Q: The target is a PRC-barrel domain-containing protein from unclassified Spirochaetota, with this sequence: MADFTFNGKILKNRTGQKMGEIDRTFIRAWNSSKLGEIDRKSIRNAQSKKVAEFDGKVVKDDLGNKLAAIQDIQKLIEGPTGMPLVAMWYFFVRK

The starting binder is a nanobody, numbered sequentially along its chain: QVQLVESGGGLVQAGGSLRLSCAASGYTISTLAVGWFRQAPGKEREGVAAMRISDGLTLYADSVKGRFTISRDKGKNTVYLQMDSLKPEDTATYYCAASQYLGFAEGDTQWGQGTQVTVSS

Predicted structure:
């Protein structure tokens, strides 16, 4: 059983509590505050600076260091795969 | 578990400044985010500012952007909220929070007892 669920818009923890959401390309937390955004294959912070990218298999930081493989993210978060899932992991689950 | 002790609240005139402190004892390896929430009478608790410890990623409520700054003293396990240009609308009990995740879900989060901030017009 995954520790988190993502329905394509809202990320929830194991007890069903909302942790965050995606609004089009914007990643938002409580109070609808913007944490960042998706720009094609890039993840950007609230100042539009690239902080990560995802090539379909691997998430890397802005220096090219591997952060995660998509399979490892999929073990943590159940839901539709793609850039939104990676962004939910990056902002809310990543240690 | 982590214990959180807030300080620095008080009464201040509009336009003034306060700095809140949150001393944390025993941050565990599972504590990944710290933050400040507030609750005014008759309202739900709302997030004000948060920081992910590993990389310093910050988040602010739109109502406080440009006026409030979250920061951390890595050596003292202390989190600060610098509050500038205070308005009467900022009057609330302010709570320090430590959470396993940046989403601050209830089951993942430990709370302090709160400190009162009152901004007079």
């Amino acid at each position: 059983m995954a520790d988190f669920t993502f329905n394509g818009k809202i990320l929830k923890n194991r007890t069903g509590q909302k942790m965050g959401e995606i609004d089009r390309t914007f990643i938002r937390a409580w109070n609808s505050s913007k944490l960042g955004e998706i720009d094609r294959k890039s993840i950007r912070n609230a100042q539009s600076k690239k902080v990560a990218e995802f090539d379909g298999k691997v998430v890397k930081d802005d220096l090219g260091n591997k952060l995660a493989a998509i399979q490892d993210i999929q073990k943590l978060i159940e839901g539709p795969t793609g850039m939104p899932l990676v962004a939910m992991w990056y902002f809310f689950v990543r240690k | 578990q982590v214990q959180l002790v807030e300080s620095g609240g008080g009464l201040v005139q509009a336009g003034g400044s306060l700095r809140l402190s949150c001393a944390a004892s025993g941050y565990t390896i599972s504590t990944l985010a710290v933050g400040w929430f507030r609750q005014a009478p008759g309202k739900e608790r709302e997030g004000v500012a948060a920081m992910r410890i590993s990389d310093g990623l910050t988040l602010y409520a739109d109502s406080v952007k440009g006026r409030f700054t979250i920061s951390r003293d890595k050596g003292k396990n202390t989190v600060y909220l610098q509050m500038d240009s205070l308005k009467p609308e900022d009057t609330a009990t302010y709570y320090c929070a430590a959470s396993q995740y940046l989403g601050f879900a209830e089951g993942d989060t430990q709370w302090g007892q709160g400190t009162q901030v009152t901004v007079s017009s």

A: Every structure and binding change discussed here is a computed prediction, not a laboratory measurement.

Q: The binder's Phe104, in CDR3, rests against the target's Trp30. True or false: F104Y makes the nanobody a weaker binder.

A: True, it is predicted to become weaker. The mutant has no reliably modelled pose, so I can only infer that the added hydroxyl is poorly accommodated near Trp30. The starting design remains the parent sequence.

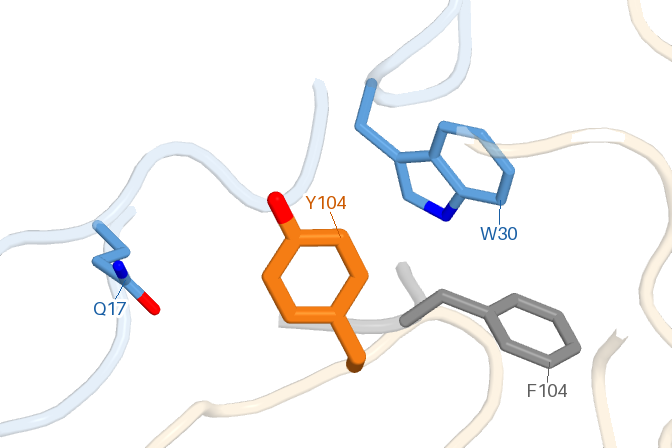
F104Y, with the old side chain in gray, the new one in orange, and the target's Gln17 and Trp30 in blue. In every panel, a dashed line is a polar contact in that particular model; the text counts only contacts that most of the models share.

Q: Thr31, in CDR1, has no steady contact with the target. How would T31D change the binder's engagement?

A: It strengthens predicted engagement, and T31D joins the parent sequence. Asp31 only grazes the target's Lys95, which now meets the binder's Tyr101 instead of its Leu32. The binder's Arg52 also gains a hydrogen bond to the backbone of target Arg94. A negative charge may suit this positively charged end of the target.

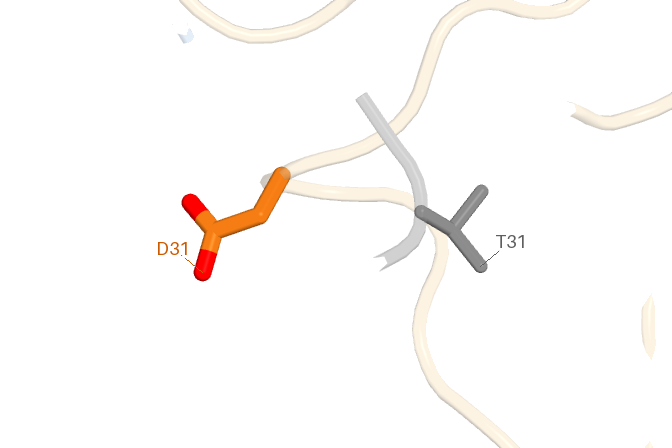
T31D, with the old binder laid onto the new pose and no target residue near enough to draw.

Q: Should I expect F104W, which replaces the binder's ring against target Trp30, to leave binding intact or change it?

A: Expect a large change for the worse. No trustworthy pose emerges. Since tyrosine and tryptophan both fall short, the site may have little room for anything larger or more polar than phenylalanine.

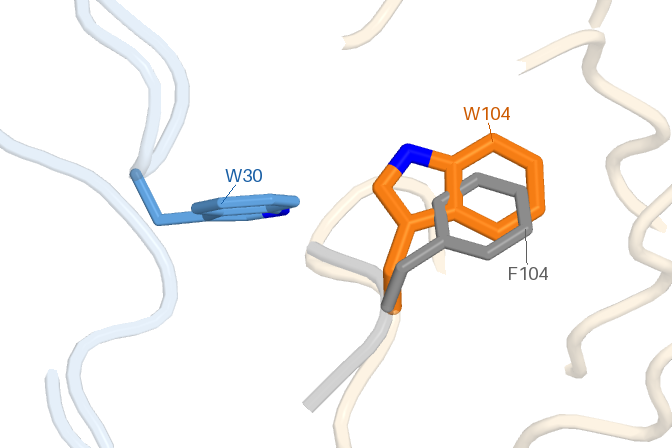
F104W beside the target's Trp30.

Q: Ala50, in CDR2, also touches the target's Trp30. Explain what A50F does to binding.

A: It impairs modelled binding. Phe50 lies against target Leu35 instead, and the binder's Leu59 loses its own contact with Trp30. The bulky ring probably disturbs the fit around that tryptophan.

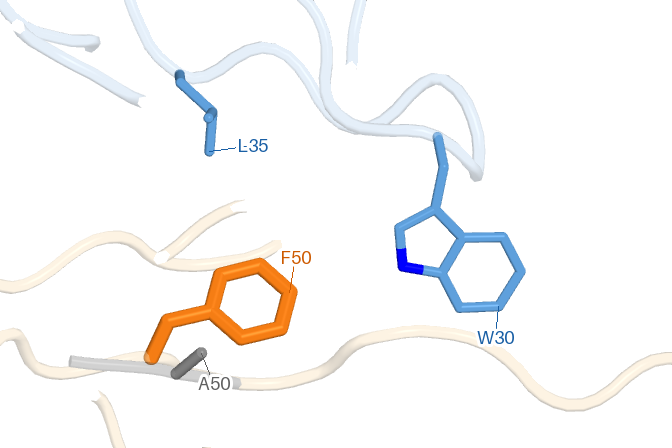
A50F with the target's Trp30 and Leu35.

Q: Glu106, in CDR3, just brushes the target's Gln17. True or false: E106T weakens binding.

A: False; predicted binding barely shifts, and the parent sequence keeps Glu106. Threonine touches Gln17 just as lightly. A backbone hydrogen bond appears from the binder's Leu102 to target Trp30, without evident benefit.

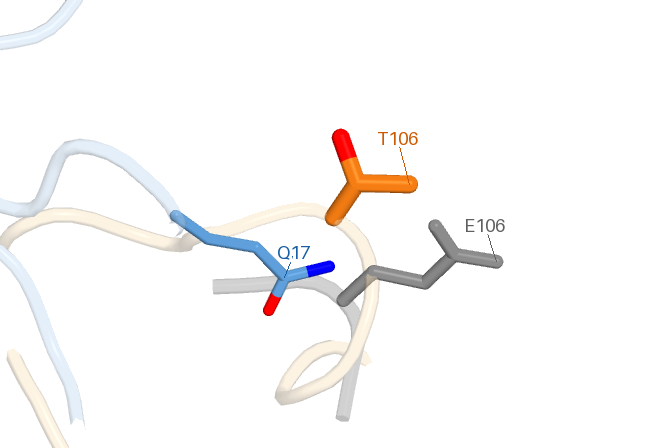
E106T near the target's Gln17.

Q: How would E106N, at that same glancing contact with target Gln17, change engagement?

A: It leaves computed engagement about the same and is not kept. Asn106 still skims Gln17, while the binder's Leu57 picks up target Leu35. With three polar residues performing alike, this side chain probably contributes little.

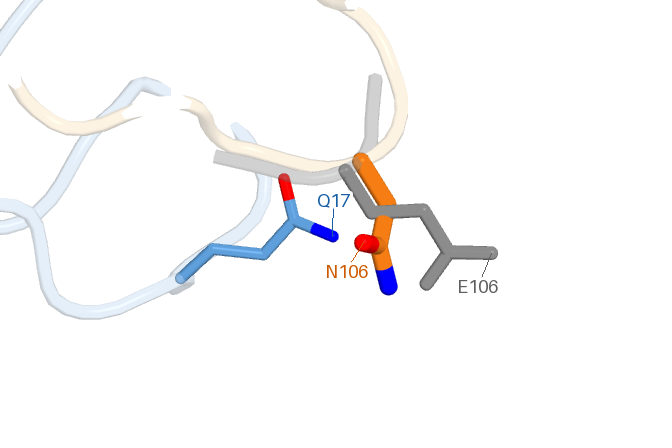
E106N near the target's Gln17.

Q: Next door, the binder's Ala105 sits against target Gln17. Should I expect A105L to leave binding intact?

A: No, the prediction is much worse, and the mutant cannot be placed with confidence. Alanine's methyl group likely fits a space too tight for leucine.

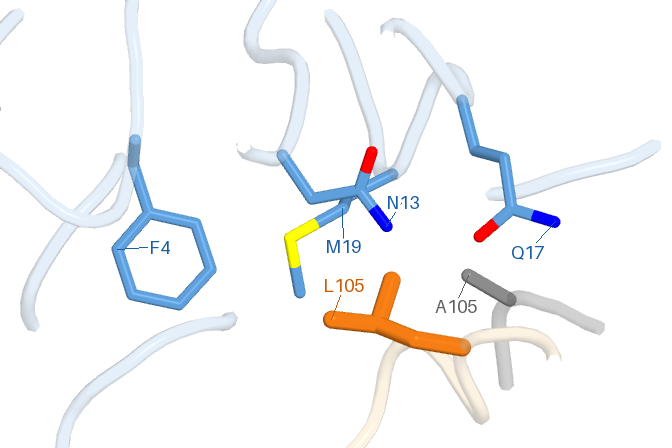
A105L with the target's Phe4, Asn13, Gln17 and Met19.

Q: Arg52, in CDR2, hydrogen-bonds to the target backbone at Tyr90 and Arg94. It also lies along Arg94 and Lys95, despite the nearby positive charge of Arg94. Explain what R52D does.

A: It severely impairs predicted binding, leaving no dependable pose. A negative charge might look attractive here, but aspartate is short and cannot donate arginine's hydrogen bonds. Those bonds and the long side chain's packing seem to outweigh the repulsion.

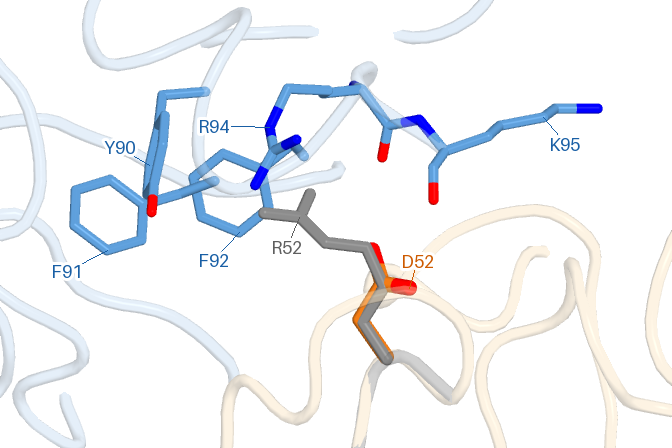
R52D laid onto the earlier design's pose, with the target's Tyr90, Phe91, Phe92, Arg94 and Lys95.

Q: Thr109, in CDR3, makes no lasting contact with the target. True or false: T109I makes a weaker binder.

A: False, it is predicted to become stronger, and T109I is carried forward. Ile109 has no steady contact either, although the binder's Leu57 gains one with target Leu35. The contacts do not really explain the improvement; an indirect effect on loop shape is possible.

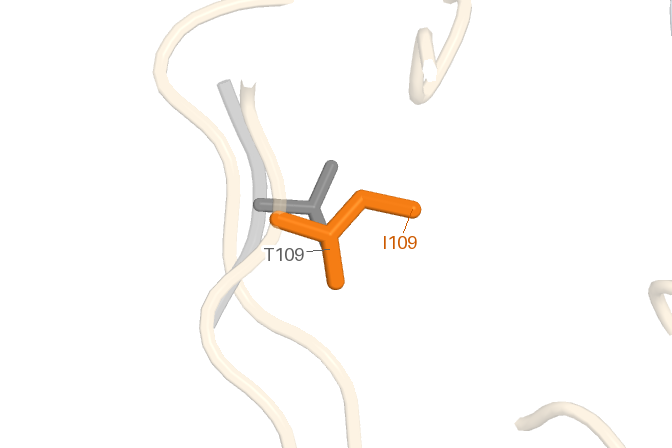
T109I, with no target residue close enough to draw.

Q: Leu102, in CDR3, leans on the target's Leu35. How would L102F change engagement?

A: It strengthens modelled engagement, so L102F enters the parent sequence. Phe102 keeps the Leu35 contact, and its backbone hydrogen-bonds to that of target Phe92. Elsewhere, binder Ala105 settles against target Gln17, while binder Leu59 loses target Ala29. The ring may fill this hydrophobic spot better and hold the loop where the backbones can pair.

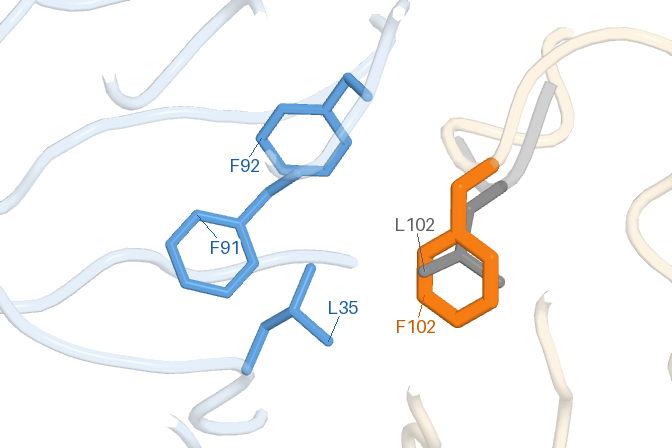
L102F with the target's Leu35, Phe91 and Phe92.

Q: Asp108, in CDR3, hydrogen-bonds to the target's Asn13. Should I expect D108T to leave binding intact or change it?

A: Expect it to change markedly for the worse. Thr108 has no stable contact. The backbone hydrogen bond from binder Gly107 to target Gln17 also goes, as does the contact between framework Phe37 and target Trp30, though binder Leu59 regains target Ala29. The aspartate probably anchors this stretch of CDR3.

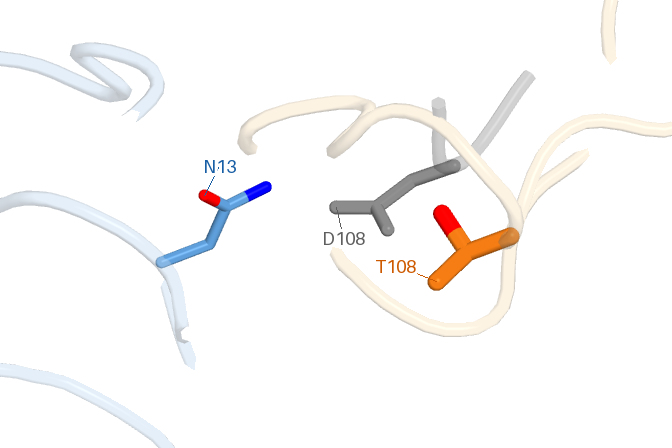
D108T beside the target's Asn13.

Q: Back at the binder's Arg52, with its bonds to the target backbone at Tyr90 and Arg94, explain what R52W does.

A: It greatly impairs computed binding, and no convincing complex forms. Bulk alone is apparently insufficient, perhaps because a rigid indole cannot reproduce arginine's flexible reach and multiple hydrogen-bond donors.

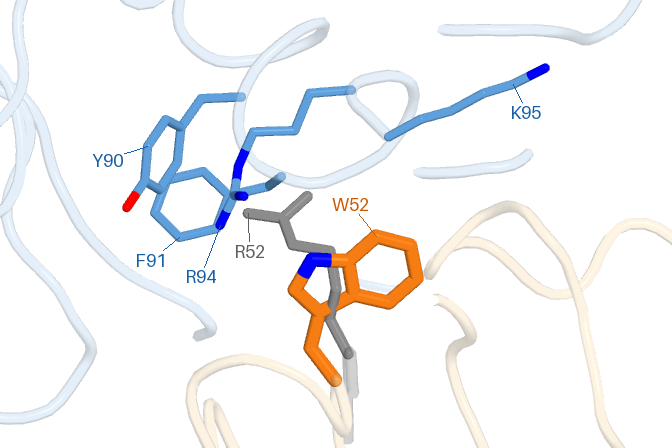
R52W with the target's Tyr90, Phe91, Arg94 and Lys95.

Q: True or false: R52P, replacing that same arginine alongside target Arg94 and Lys95, weakens binding.

A: True, it is predicted to become far weaker, with an uncertain pose. Proline donates no hydrogen bonds and may distort CDR2. Since aspartate and tryptophan also fare badly, losing arginine's interactions is the simplest shared explanation.

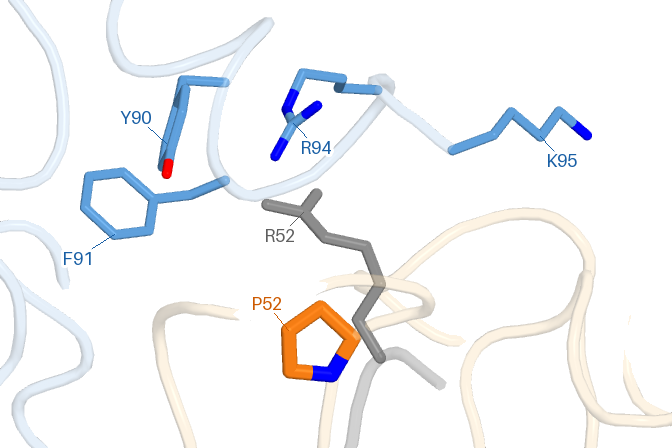
R52P laid onto the earlier design's pose, with the target's Tyr90, Phe91, Arg94 and Lys95.

Q: Tyr101, in CDR3, touches the target's Phe4, Met19, Val93 and Lys95. How would Y101A change engagement?

A: It sharply weakens predicted engagement, and the binder finds no reliable position. A methyl group presumably cannot span the largely hydrophobic patch that the ring covers.

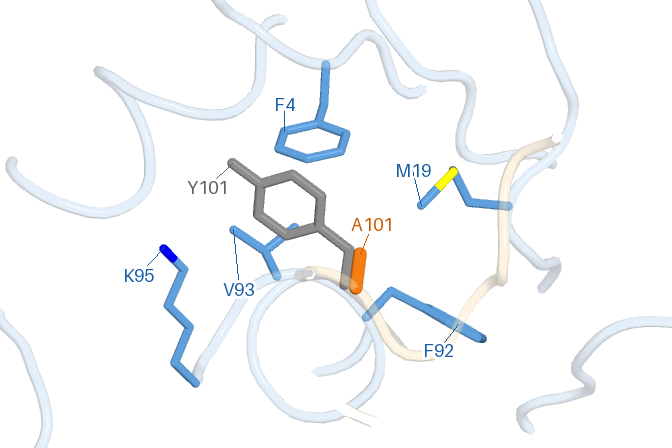
Y101A with the target's Phe4, Met19, Phe92, Val93 and Lys95.

Q: Leu57, in CDR2, contacts the target's Leu35 and Phe91. Should I expect L57I to leave binding intact?

A: No, expect a change for the worse. Ile57 keeps Phe91 but trades Leu35 for target Tyr90, and binder Arg52 gains a hydrogen bond to the Phe91 backbone. Both side chains are equally large and hydrophobic, so shape probably matters: leucine branches farther out and may reach Leu35 more easily.

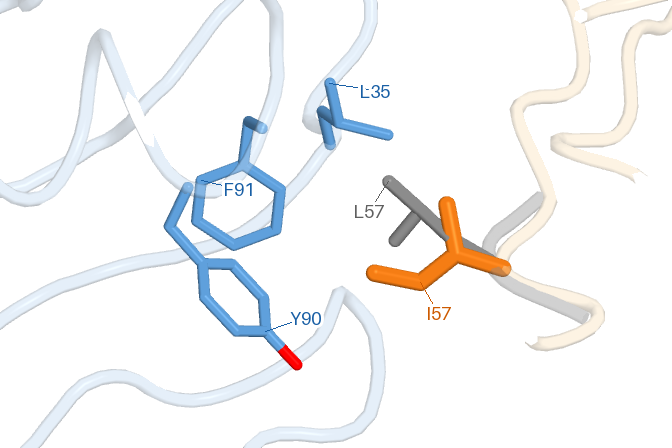
L57I with the target's Leu35, Tyr90 and Phe91.

Q: Leu59, also in CDR2, lies against the target's Trp30, Ser33 and Leu35. Explain what the substitution L59Y does.

A: It impairs modelled binding. Tyr59 keeps Ser33 and Leu35 and hydrogen-bonds to target Asn31, but loses Trp30. Binder Ala50 also loses Trp30 while binder Phe104 gains it, and binder Ala105 parts from target Gln17. The new hydrogen bond apparently cannot pay for the rearranged packing.

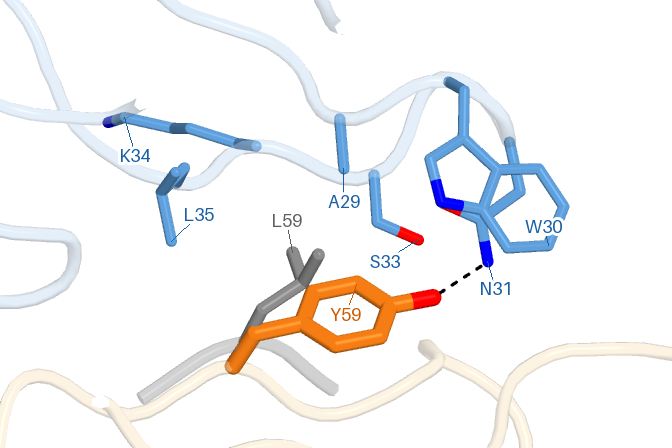
L59Y with target residues including Trp30, Asn31, Ser33 and Leu35.

Q: The binder's Phe102 touches target Leu35 and pairs its backbone with target Phe92. True or false: F102Q makes a weaker binder.

A: True, it is predicted to be much weaker, with no credible pose. Glutamine has the same backbone groups, so the likely problem is its polar side chain. That fits a hydrophobic site where leucine serves and phenylalanine does better.

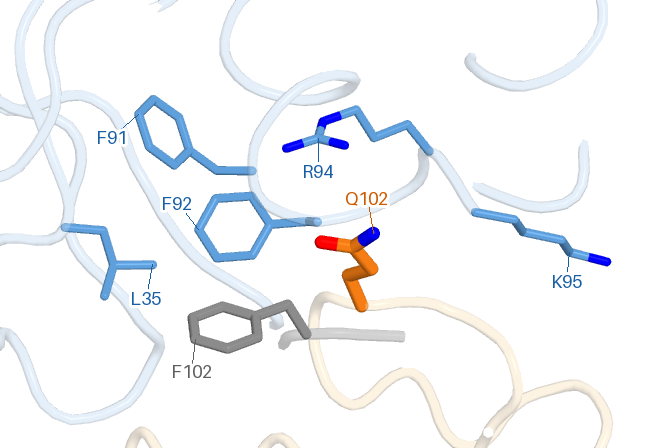
F102Q with the target's Leu35, Phe91, Phe92, Arg94 and Lys95.

Q: How would Y101S change engagement, given the binder tyrosine's contacts with target Phe4, Met19, Val93 and Lys95?

A: It greatly weakens computed engagement, and the pose is unresolved. Serine offers a hydroxyl but, like alanine, lacks the ring, which suggests that the ring's broad surface is needed.

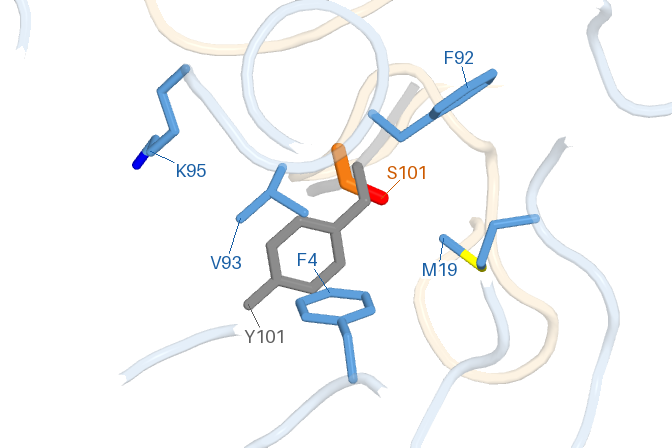
Y101S with the target's Phe4, Met19, Phe92, Val93 and Lys95.

Q: Which design comes out best overall?

A: The one carrying T31D, L102F and T109I. It has a confidently modelled interface and is predicted to bind far better than the starting nanobody.

Its sequence is: QVQLVESGGGLVQAGGSLRLSCAASGYTISDLAVGWFRQAPGKEREGVAAMRISDGLTLYADSVKGRFTISRDKGKNTVYLQMDSLKPEDTATYYCAASQYFGFAEGDIQWGQGTQVTVSS

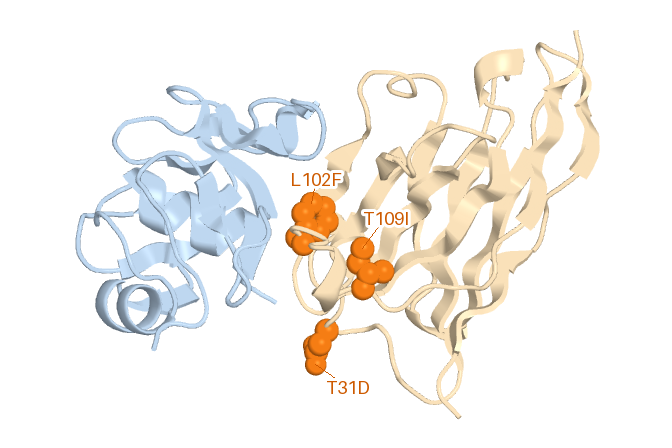
The whole final complex, with the target in pale blue, the binder in pale orange, and side chains that differ from the start as orange spheres.

Q: What does this target want from a binder?

A: The predictions favor aromatic rings in CDR3: Tyr101 over the target's Phe4, Met19 and Val93, and Phe102 against its Leu35. In CDR2 they favor Leu57 and Leu59, which together cover the target's Trp30, Leu35 and Phe91. The main polar anchors appear to be binder Arg52, bonding to the target backbone, and binder Asp108, bonding to target Asn13. The binder's Asp31 and Ile109 help with little or no direct contact, while position 106 accepts glutamate, threonine or asparagine.

They argue against bulky replacements for the binder's Ala50 and Ala105, enlarging Phe104 or Leu59, and changing the branching at Leu57. They also strongly disfavor a small residue at 101, a polar one such as glutamine at 102, and giving up the hydrogen bonds of Arg52 or Asp108, even when, as at 52, an opposite charge looks like the better match.